# Designing a minibinder against the transcriptional regulator MraZ

The target is the transcriptional regulator MraZ from unclassified Elusimicrobiota.

Target sequence: MSIGRYDYSLDPKNRLSVPPKYRETLAQEKGRSFYLTSGMEGCLYLFLPSQWEKLLADDLKMFSLPDKEQERAFKRKFFSEAVEVEPDAQGRILVPQYLKEHAGLRFDVLVQGAGNRAEVWDAKRWTDYEKKMVAPAYKKIGKSLEI

Starting binder sequence: GRLAALKEALTDLFRGYQDVLYQRRYALDEEQQRRREEGDDPPAIMADLQAQIDEIEAQAKELRGLFRKLHDATPRAAIEKQGREIRAFIEATQ

Computed backbone of the complex, before any changes:
């Protein structure tokens, strides 16, 4: 389970630190690499191997659409852009240029848990998105759920 | 160049300590969660744990501010000044 918020920076070689919690979990799974791909709303999704395998196991249900051509188009982009990223000795992963461009990553980068995955956001893009979409939705839904 | 290598070395120092701070936060988060799950959560102890977590977050925020100044620094003297501030911060919070 991926939780927490971590403020990082992207270095000149497009490397990004991964939170110690996520690296510890990777080691516990005896995995070597995370999976990084394009995310919705202009972020990146970062998966532990167990989270990636669960996504693949649920593929037939989660990605099943009435329009099979659109289903294939979504899957082709989502999976063809996915890359295995192994943390280096300093706990950093390489973000390929095409993913950096997809997420509009600049210097300030946010890595945060989203439950069954982590997400990588440009810090300014997240601030705008959070104010416009996340905070209002959380308040509205939280009031409805009485939590 | 030599100046670029200095800035890279200081950046590595910053990232190393940032990782230490996030590791400390992780350890405290795990202790807090363990106590809740086991029902060993006296209010005074939980408040102290939360205060320690808040302090780590404040330290991480201050360290990021110092690094921002290093990142934005251009002349050698400015880079060296920011490096000294980062080193002093690390020494003070270890």
């Amino acid at each position: 389970m991926s939780i927490g918020r971590y403020d990082y920076s992207l270095d000149p070689k497009n490397r990004l630190s991964v939170p110690p919690k996520y690296r510890e979990t990777l080691a516990q799974e005896k995995g070597r690499s995370f999976y990084l791909t394009s995310g919705m709303e202009g972020c990146l999704y970062l998966f532990l191997p167990s989270q990636w395998e669960k996504l693949l196991a649920d593929d037939l249900k989660m990605f099943s659409l009435p329009d099979k051509e659109q289903e294939r188009a979504f899957k082709r982009k989502f999976f063809s852009e996915a890359v295995e990223v192994e943390p280096d000795a300093q706990g950093r992963i390489l973000v390929p240029q095409y993913l950096k461009e997809h997420a509009g990553l600049r210097f300030d980068v946010l890595v945060q848990g989203a439950g069954n995955r982590a997400e990588v956001w440009d810090a300014k893009r997240w601030t705008d998105y959070e104010k416009k979409m996340v905070a209002p939705a959380y308040k509205k839904i939280g009031k409805s759920l009485e939590i | 160049g030599r100046l670029a290598a200095l800035k890279e070395a200081l950046t590595d120092l910053f990232r190393g300590y940032q990782d230490v701070l996030y590791q400390r936060r992780y350890a405290l988060d795990e202790e807090q969660q363990r106590r809740r799950e086991e029902g060993d959560d006296p209010p005074a102890i939980m408040a102290d744990l939360q205060a320690q977590i808040d302090e780590i977050e404040a330290q991480a925020k201050e360290l990021r501010g110092l690094f921002r100044k290093l990142h934005d620094a251009t002349p050698r003297a400015a880079i060296e000044k920011q490096g000294r501030e980062i080193r002093a911060f690390i020494e003070a919070t270890q």

All structures and effects described here are computed predictions, and none comes from a binding measurement.

## The patch around target R92 and the binder's outer positions

The first mutant, R15F on binder helix 1, scores above the starting design. The original arginine hydrogen-bonds to target S9 and rests against D11, but it also brings a positive charge close to target R92. Phenylalanine keeps the D11 contact and lies against R92, so relief of charge repulsion is a likely reason for the gain.

Other contacts shift as well. Binder D12 gains a salt bridge to the target's own R15, and binder Y26 reaches target P20. Binder R64 acquires a hydrogen bond to the backbone of target D7, while binder Q18 loses one. This mutant becomes the working design.

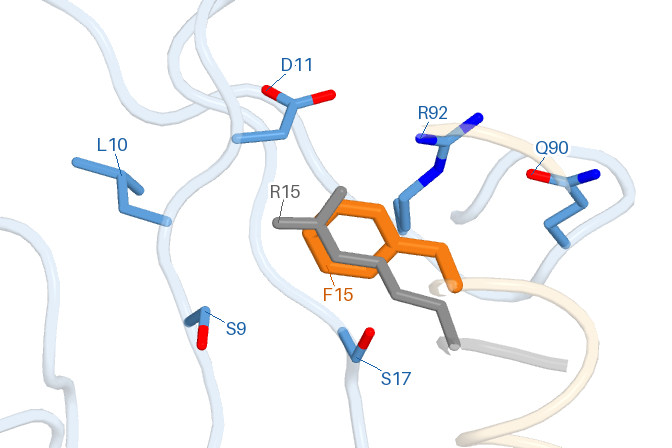
R15F among target S9, D11 and R92, with the old side chain in gray, the new one in orange and target residues in blue. In every panel, a dashed line is a polar contact in that particular model; the text goes by what most predictions agree on, which may be fewer bonds.

M46L/T93S is predicted to be neutral. These positions, on binder helices 2 and 3, make no lasting contact with MraZ before or after mutation. Conservative changes away from the interface probably leave recognition undisturbed, and neither is kept.

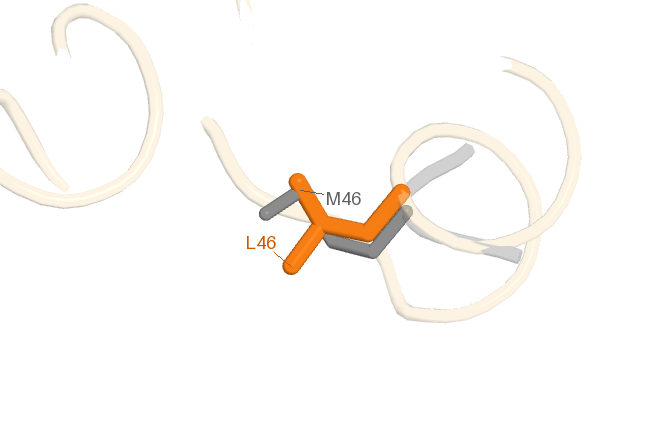
M46L, with no target residue near enough to be drawn.

## The surface around target S9, P12 and F107

Predicted binding is weaker for D12N/F67Q. Binder D12 forms salt bridges with target R15 and R92, whereas the uncharged asparagine offers only a hydrogen bond to R92. On helix 2, glutamine at 67 still meets target F107 but loses the phenylalanine's contact with S9. The lost charge, the lost ring or both could be responsible, and the pair is dropped.

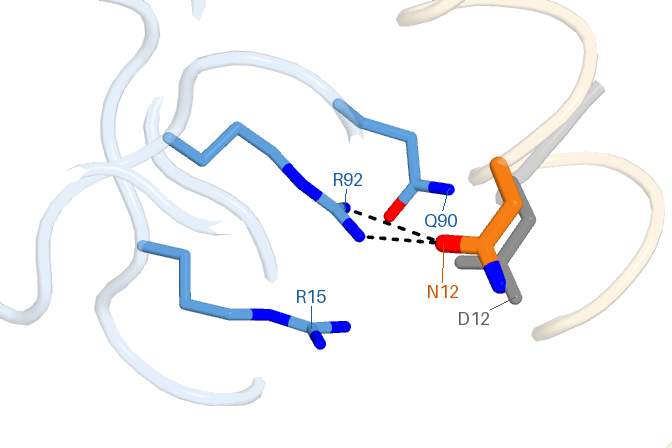
D12N beside target R15, Q90 and R92.

D29E/F67Y is superior to the working design by the score. Tyrosine at 67 lies against target S9 and F107, as phenylalanine does. At position 29, where aspartate has no stable partner, the longer glutamate just grazes target Y6, and binder R25 also settles against that ring. These small shifts do not reveal which mutation supplies the benefit. Both are carried forward.

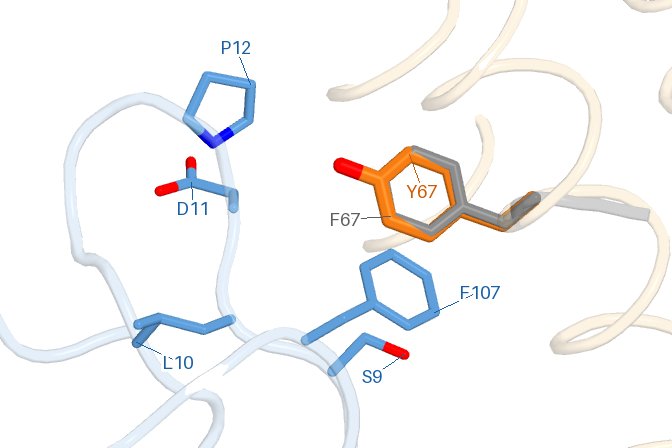
F67Y with target S9, P12 and F107.

E8Y/Y67L scores far below the new working design and is discarded. Binder E8 gives up its salt bridge with target K13, and the incoming tyrosine leans on P12 and K13 instead. Leucine at 67 retains target F107 but no longer reaches S9. Binder R64 also loses its hydrogen bond to the target D7 backbone and its contact with target Y8, so the cost may extend beyond the mutated sites.

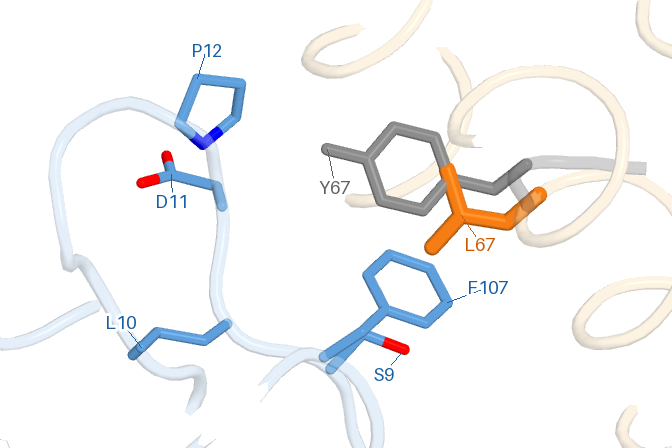
Y67L with target S9, P12 and F107.

## The target strand around D7 and Y8

Q18E/E57L is predicted to be beneficial, and both mutations enter the working design. The contacts do not explain why. Binder residue 18 touches target Y8 as either glutamine or glutamate, and residue 57, on helix 2, has no persistent target partner in either form. Longer-range electrostatics or helix stability might contribute, but neither mutation is examined alone.

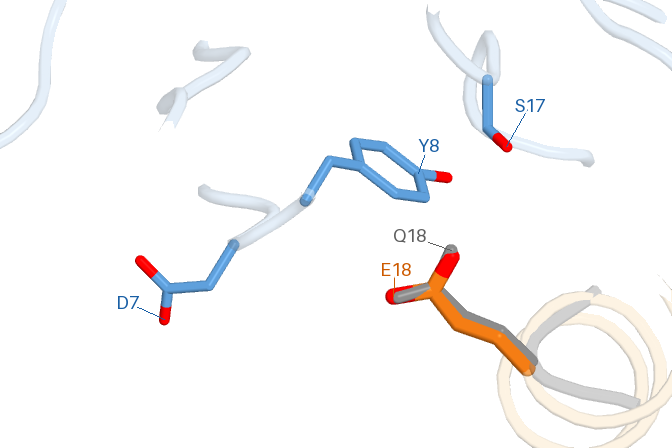
Q18E near target D7, Y8 and S17.

With D19S/R64Q, predicted binding is much weaker. The salt bridge from binder D19 to target R23 becomes a hydrogen bond from serine. Binder R64 pairs with the charge of target D7, hydrogen-bonds to its backbone and lies along D7 and Y8, whereas glutamine preserves only the backbone bond. A new hydrogen bond from binder E18 to target S17 does not compensate. Neutral polar groups seem a poor substitute for charge at one or both sites, and the mutant is rejected.

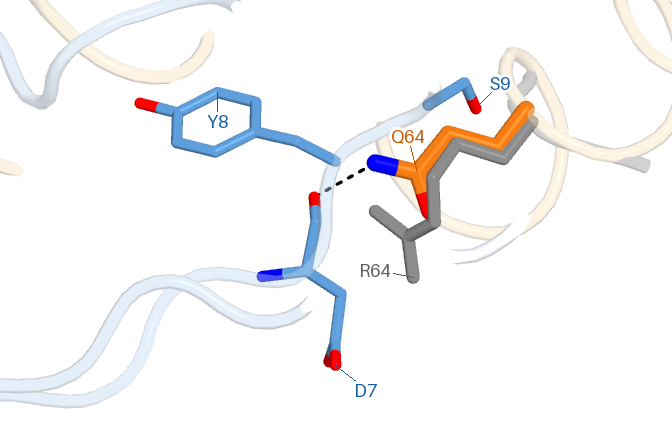
R64Q against target D7, Y8 and S9.

F15S/R64L is predicted to be strongly deleterious and is also rejected. The binder adopts a different pose, in which serine at 15 leaves target D11 and R92 and only brushes K13. Leucine at 64, unable to make arginine's polar bonds, has faint contacts along target S9 to P12. Removing a ring from helix 1 and a charge from helix 2 together may leave too little to hold the original orientation.

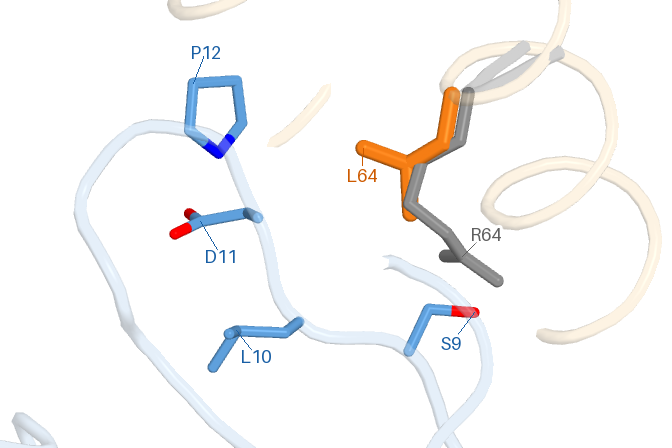
R64L near target S9, L10, D11 and P12, with the old binder laid onto the new pose.

R64N/R68M is far inferior by the score, so the working design stands. The binder can no longer be placed reliably on MraZ, and no new contacts can be assigned. In the working design, these arginines form salt bridges with target D7 and D108, respectively, and binder R68 also touches target F107. Taking both positive charges away from these acidic partners is a plausible cause.

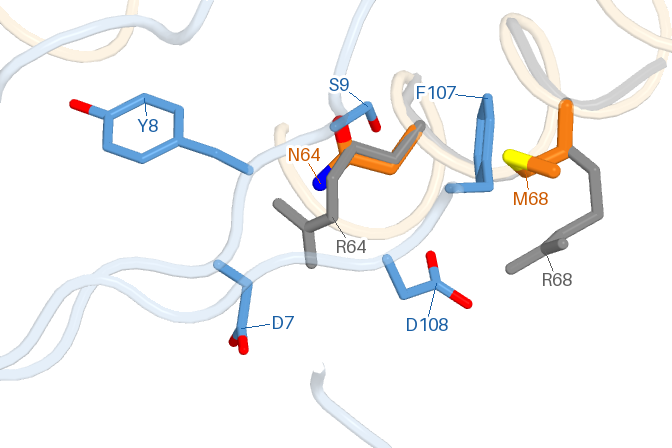
R64N/R68M laid onto the earlier design's pose, near target D7, Y8, F107 and D108.

## Target Y6 and the helix at P20

Y22F/E29H scores below the working design and is not kept. Phenylalanine at 22 preserves the ring contacts with target Y6, Y8 and P20, but lacks the hydroxyl that bonds to the D7 backbone. Histidine at 29 loses the glutamate's light touch on target Y6. Binder R64 also releases the D7 backbone while gaining a salt bridge to target D108, and binder E18 gains a hydrogen bond to target S17. The lost backbone bonds offer a reasonable explanation, although a contribution from E29H cannot be excluded.

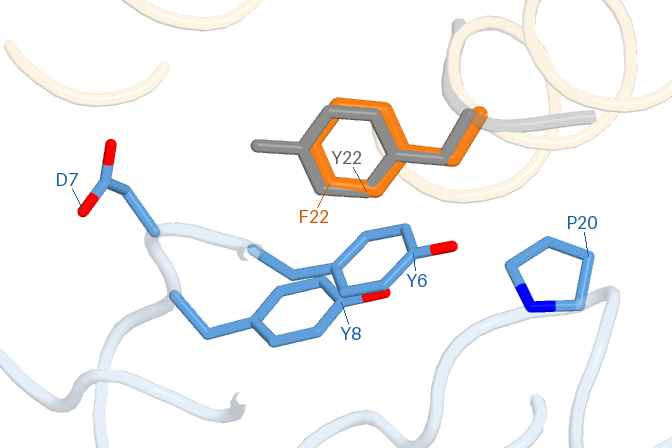
Y22F among target Y6, D7, Y8 and P20.

G1S/Y26L leaves predicted binding about the same. Binder residue 1 has no settled contact with MraZ in either form. Leucine at 26 keeps the tyrosine's contacts with target P20 and K21 but loses E24, which now has the like charge of binder E30 nearby. An aromatic ring appears dispensable at 26, but with no gain the working design is unchanged.

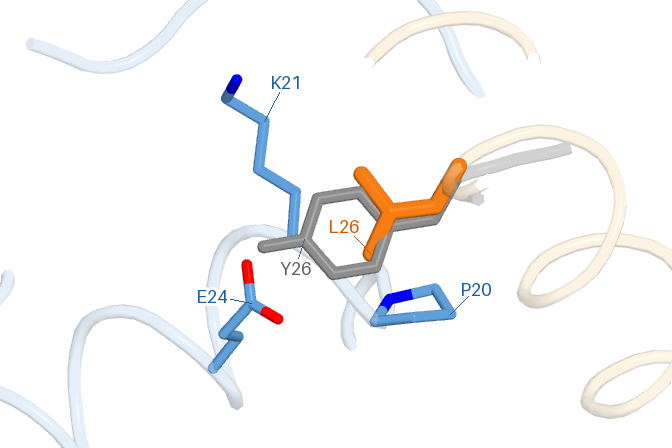
Y26L beside target P20, K21 and E24.

## The target loops at P12 and F107 and the neighboring strands

E8R/H71I scores far below the working design. Reversing the charge at binder position 8 replaces a salt bridge to target K13 with a marginal contact between like charges. Binder H71 touches both target P12 and F107, while the branched isoleucine reaches only P12. Either loss could matter, and both mutations are dropped.

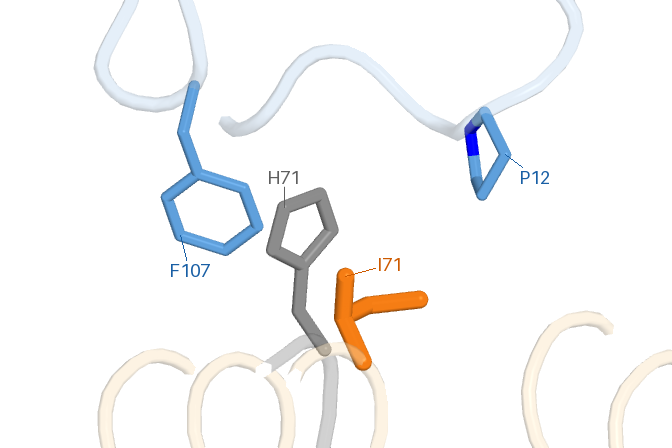
H71I with target P12 and F107.

D19P/R64H is predicted to be severely deleterious and is set aside. The modelled complex is too uncertain for its contacts to be read. The mutations remove the side chains that form salt bridges with target R23 and D7. Proline also lacks a backbone NH and may distort helix 1, while histidine is shorter than arginine and mostly uncharged. These possible causes cannot be separated.

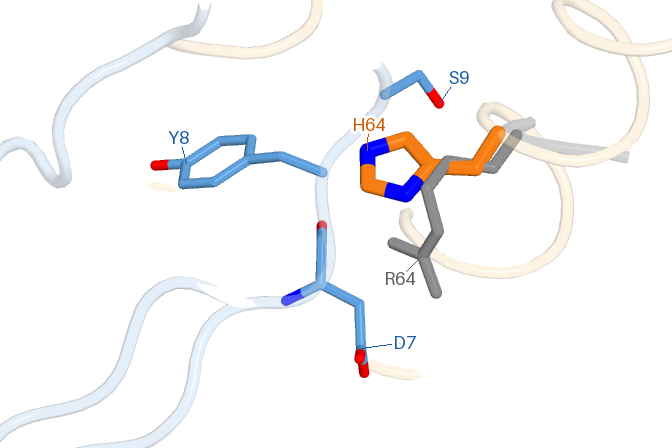
R64H near target D7, Y8 and S9, with the mutant laid onto the earlier design's pose.

The single mutation R68Y is inferior to the working design by the score and is not retained. Tyrosine maintains the contact with target F107 but cannot form the arginine's salt bridge to target D108. An aromatic neighbor on the target is apparently not enough to make a ring the preferred side chain here.

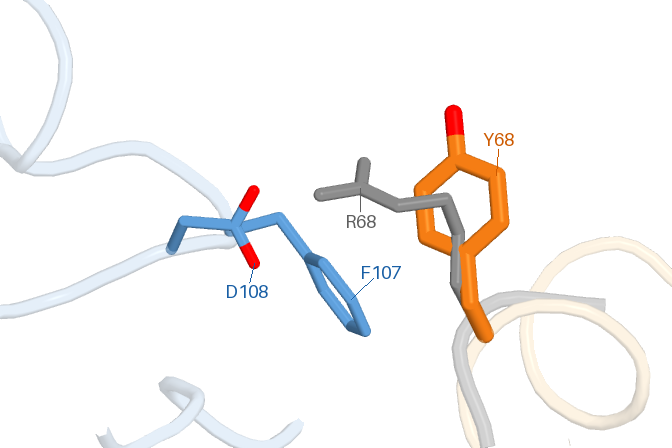
R68Y beside target F107 and D108.

R68K, at the same position, is predicted to be neutral. Lysine too keeps target F107 and loses the salt bridge to D108, so loss of that bridge alone cannot explain the tyrosine result. A positive charge near D108 may help without close pairing, or a flexible chain may fit more easily than a ring. Arginine stays in the working design.

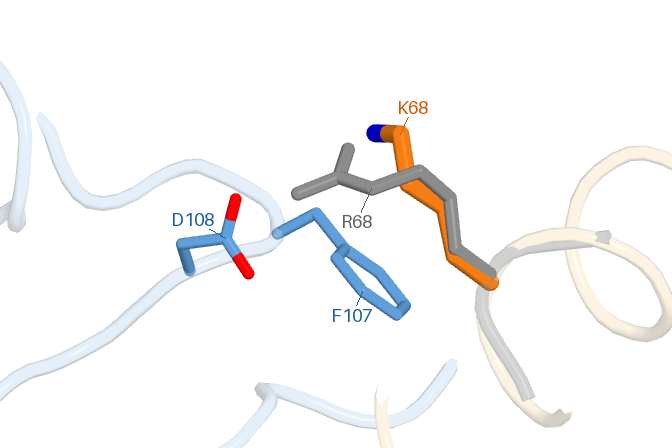
R68K beside target F107 and D108.

## Along binder helix 1 and across to position 71

Predicted binding is far weaker with E18K/R25L, which is discarded. No dependable arrangement of the complex emerges. In the working design, binder E18 rests against target Y8, while binder R25 hydrogen-bonds to the backbone of target R5 and lies against Y6. A leucine side chain cannot make that bond, and lysine reverses the charge at 18. Either change might unsettle helix 1 on the target strand.

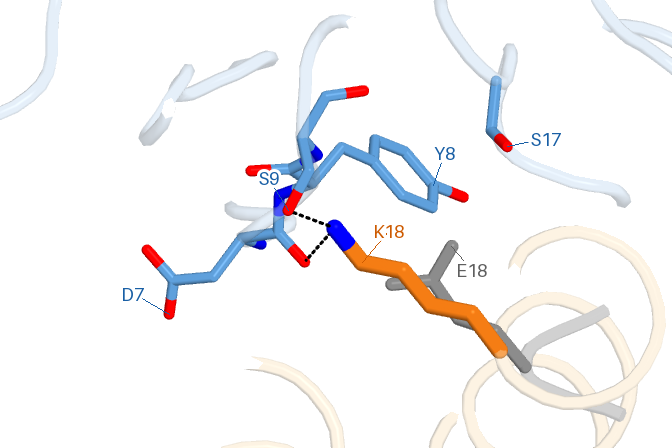
E18K with target D7, Y8, S9 and S17.

Y26L/H71Y scores about level with the working design and is not adopted. Leucine at 26 again holds target P20 and K21 and lets go of E24, with binder E30 close to that glutamate. Tyrosine at 71 preserves the histidine's contacts with target P12 and F107 and extends to D11. Another flat ring thus seems acceptable at 71, although the added contact brings no evident benefit in this pairing.

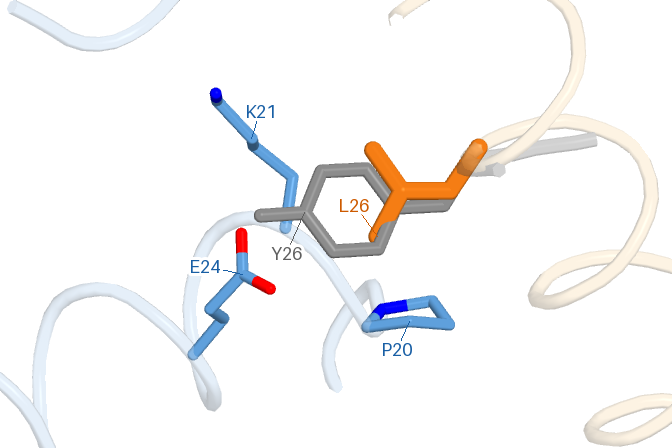
Y26L against target P20, K21 and E24.

D12N/E29Y is predicted to be deleterious. Asparagine at 12 again exchanges salt bridges with target R15 and R92 for a hydrogen bond to R92, this time also touching Q90. Binder E8 picks up a salt bridge to target R15. Tyrosine at 29 meets target I3 in place of Y6, while binder R25 loses its contact with target Y6 and binder Y26 loses target E24. Both mutants containing D12N score lower, which suggests that its charge matters, though neither isolates it. The pair is not kept.

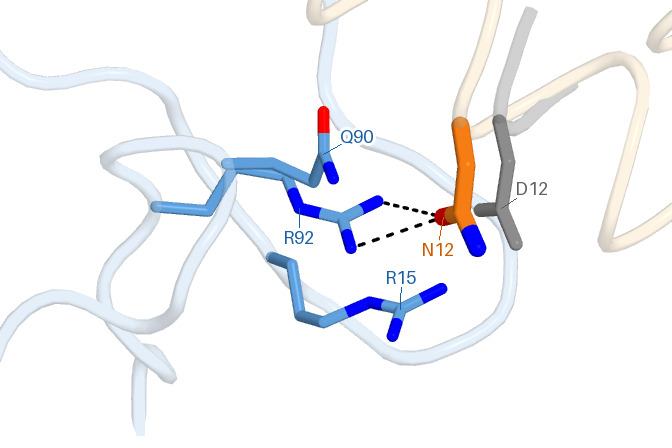
D12N with target R15, Q90 and R92.

## The interface as a whole

The best design overall carries R15F/Q18E/D29E/E57L/F67Y. It scores far above the starting design, and its interface is predicted with confidence.

Final binder sequence: GRLAALKEALTDLFFGYEDVLYQRRYALEEEQQRRREEGDDPPAIMADLQAQIDEILAQAKELRGLYRKLHDATPRAAIEKQGREIRAFIEATQ

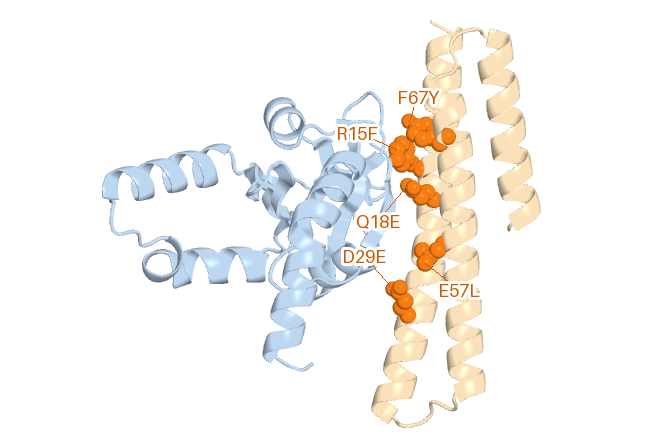
The final complex, with MraZ in pale blue, the binder in pale orange and the side chains that differ from the start as orange spheres.

The predictions favor a binder that engages the target strand from R5 to S9 through both packing and hydrogen bonds to its backbone. Binder Y22, R25 and R64 supply these, with E18 resting against target Y8. Arginine at 64 looks especially worth preserving, since every mutant that replaces it scores far lower, although each also carries a second mutation.

Around this strand, the predictions favor complementary charges: acidic residues at binder positions 8, 12 and 19, facing target K13, the R15 and R92 pair, and R23, respectively, and arginine or lysine at 68 near target D108. They also favor phenylalanine at binder position 15, against target D11 and R92, and rings at 67 and 71 around target F107. Binder position 26 accepts either tyrosine or leucine against the target helix.

The clearest choices to avoid, each shown by a single mutation, are arginine at binder position 15 and tyrosine at 68. On the less certain evidence of paired mutations, the predictions also disfavor neutralizing or reversing the charges at 8, 12, 19 and 64, removing the rings at 15, 67 and 71, placing proline within helix 1, and giving up the hydrogen bonds from positions 22 and 25 to the target backbone.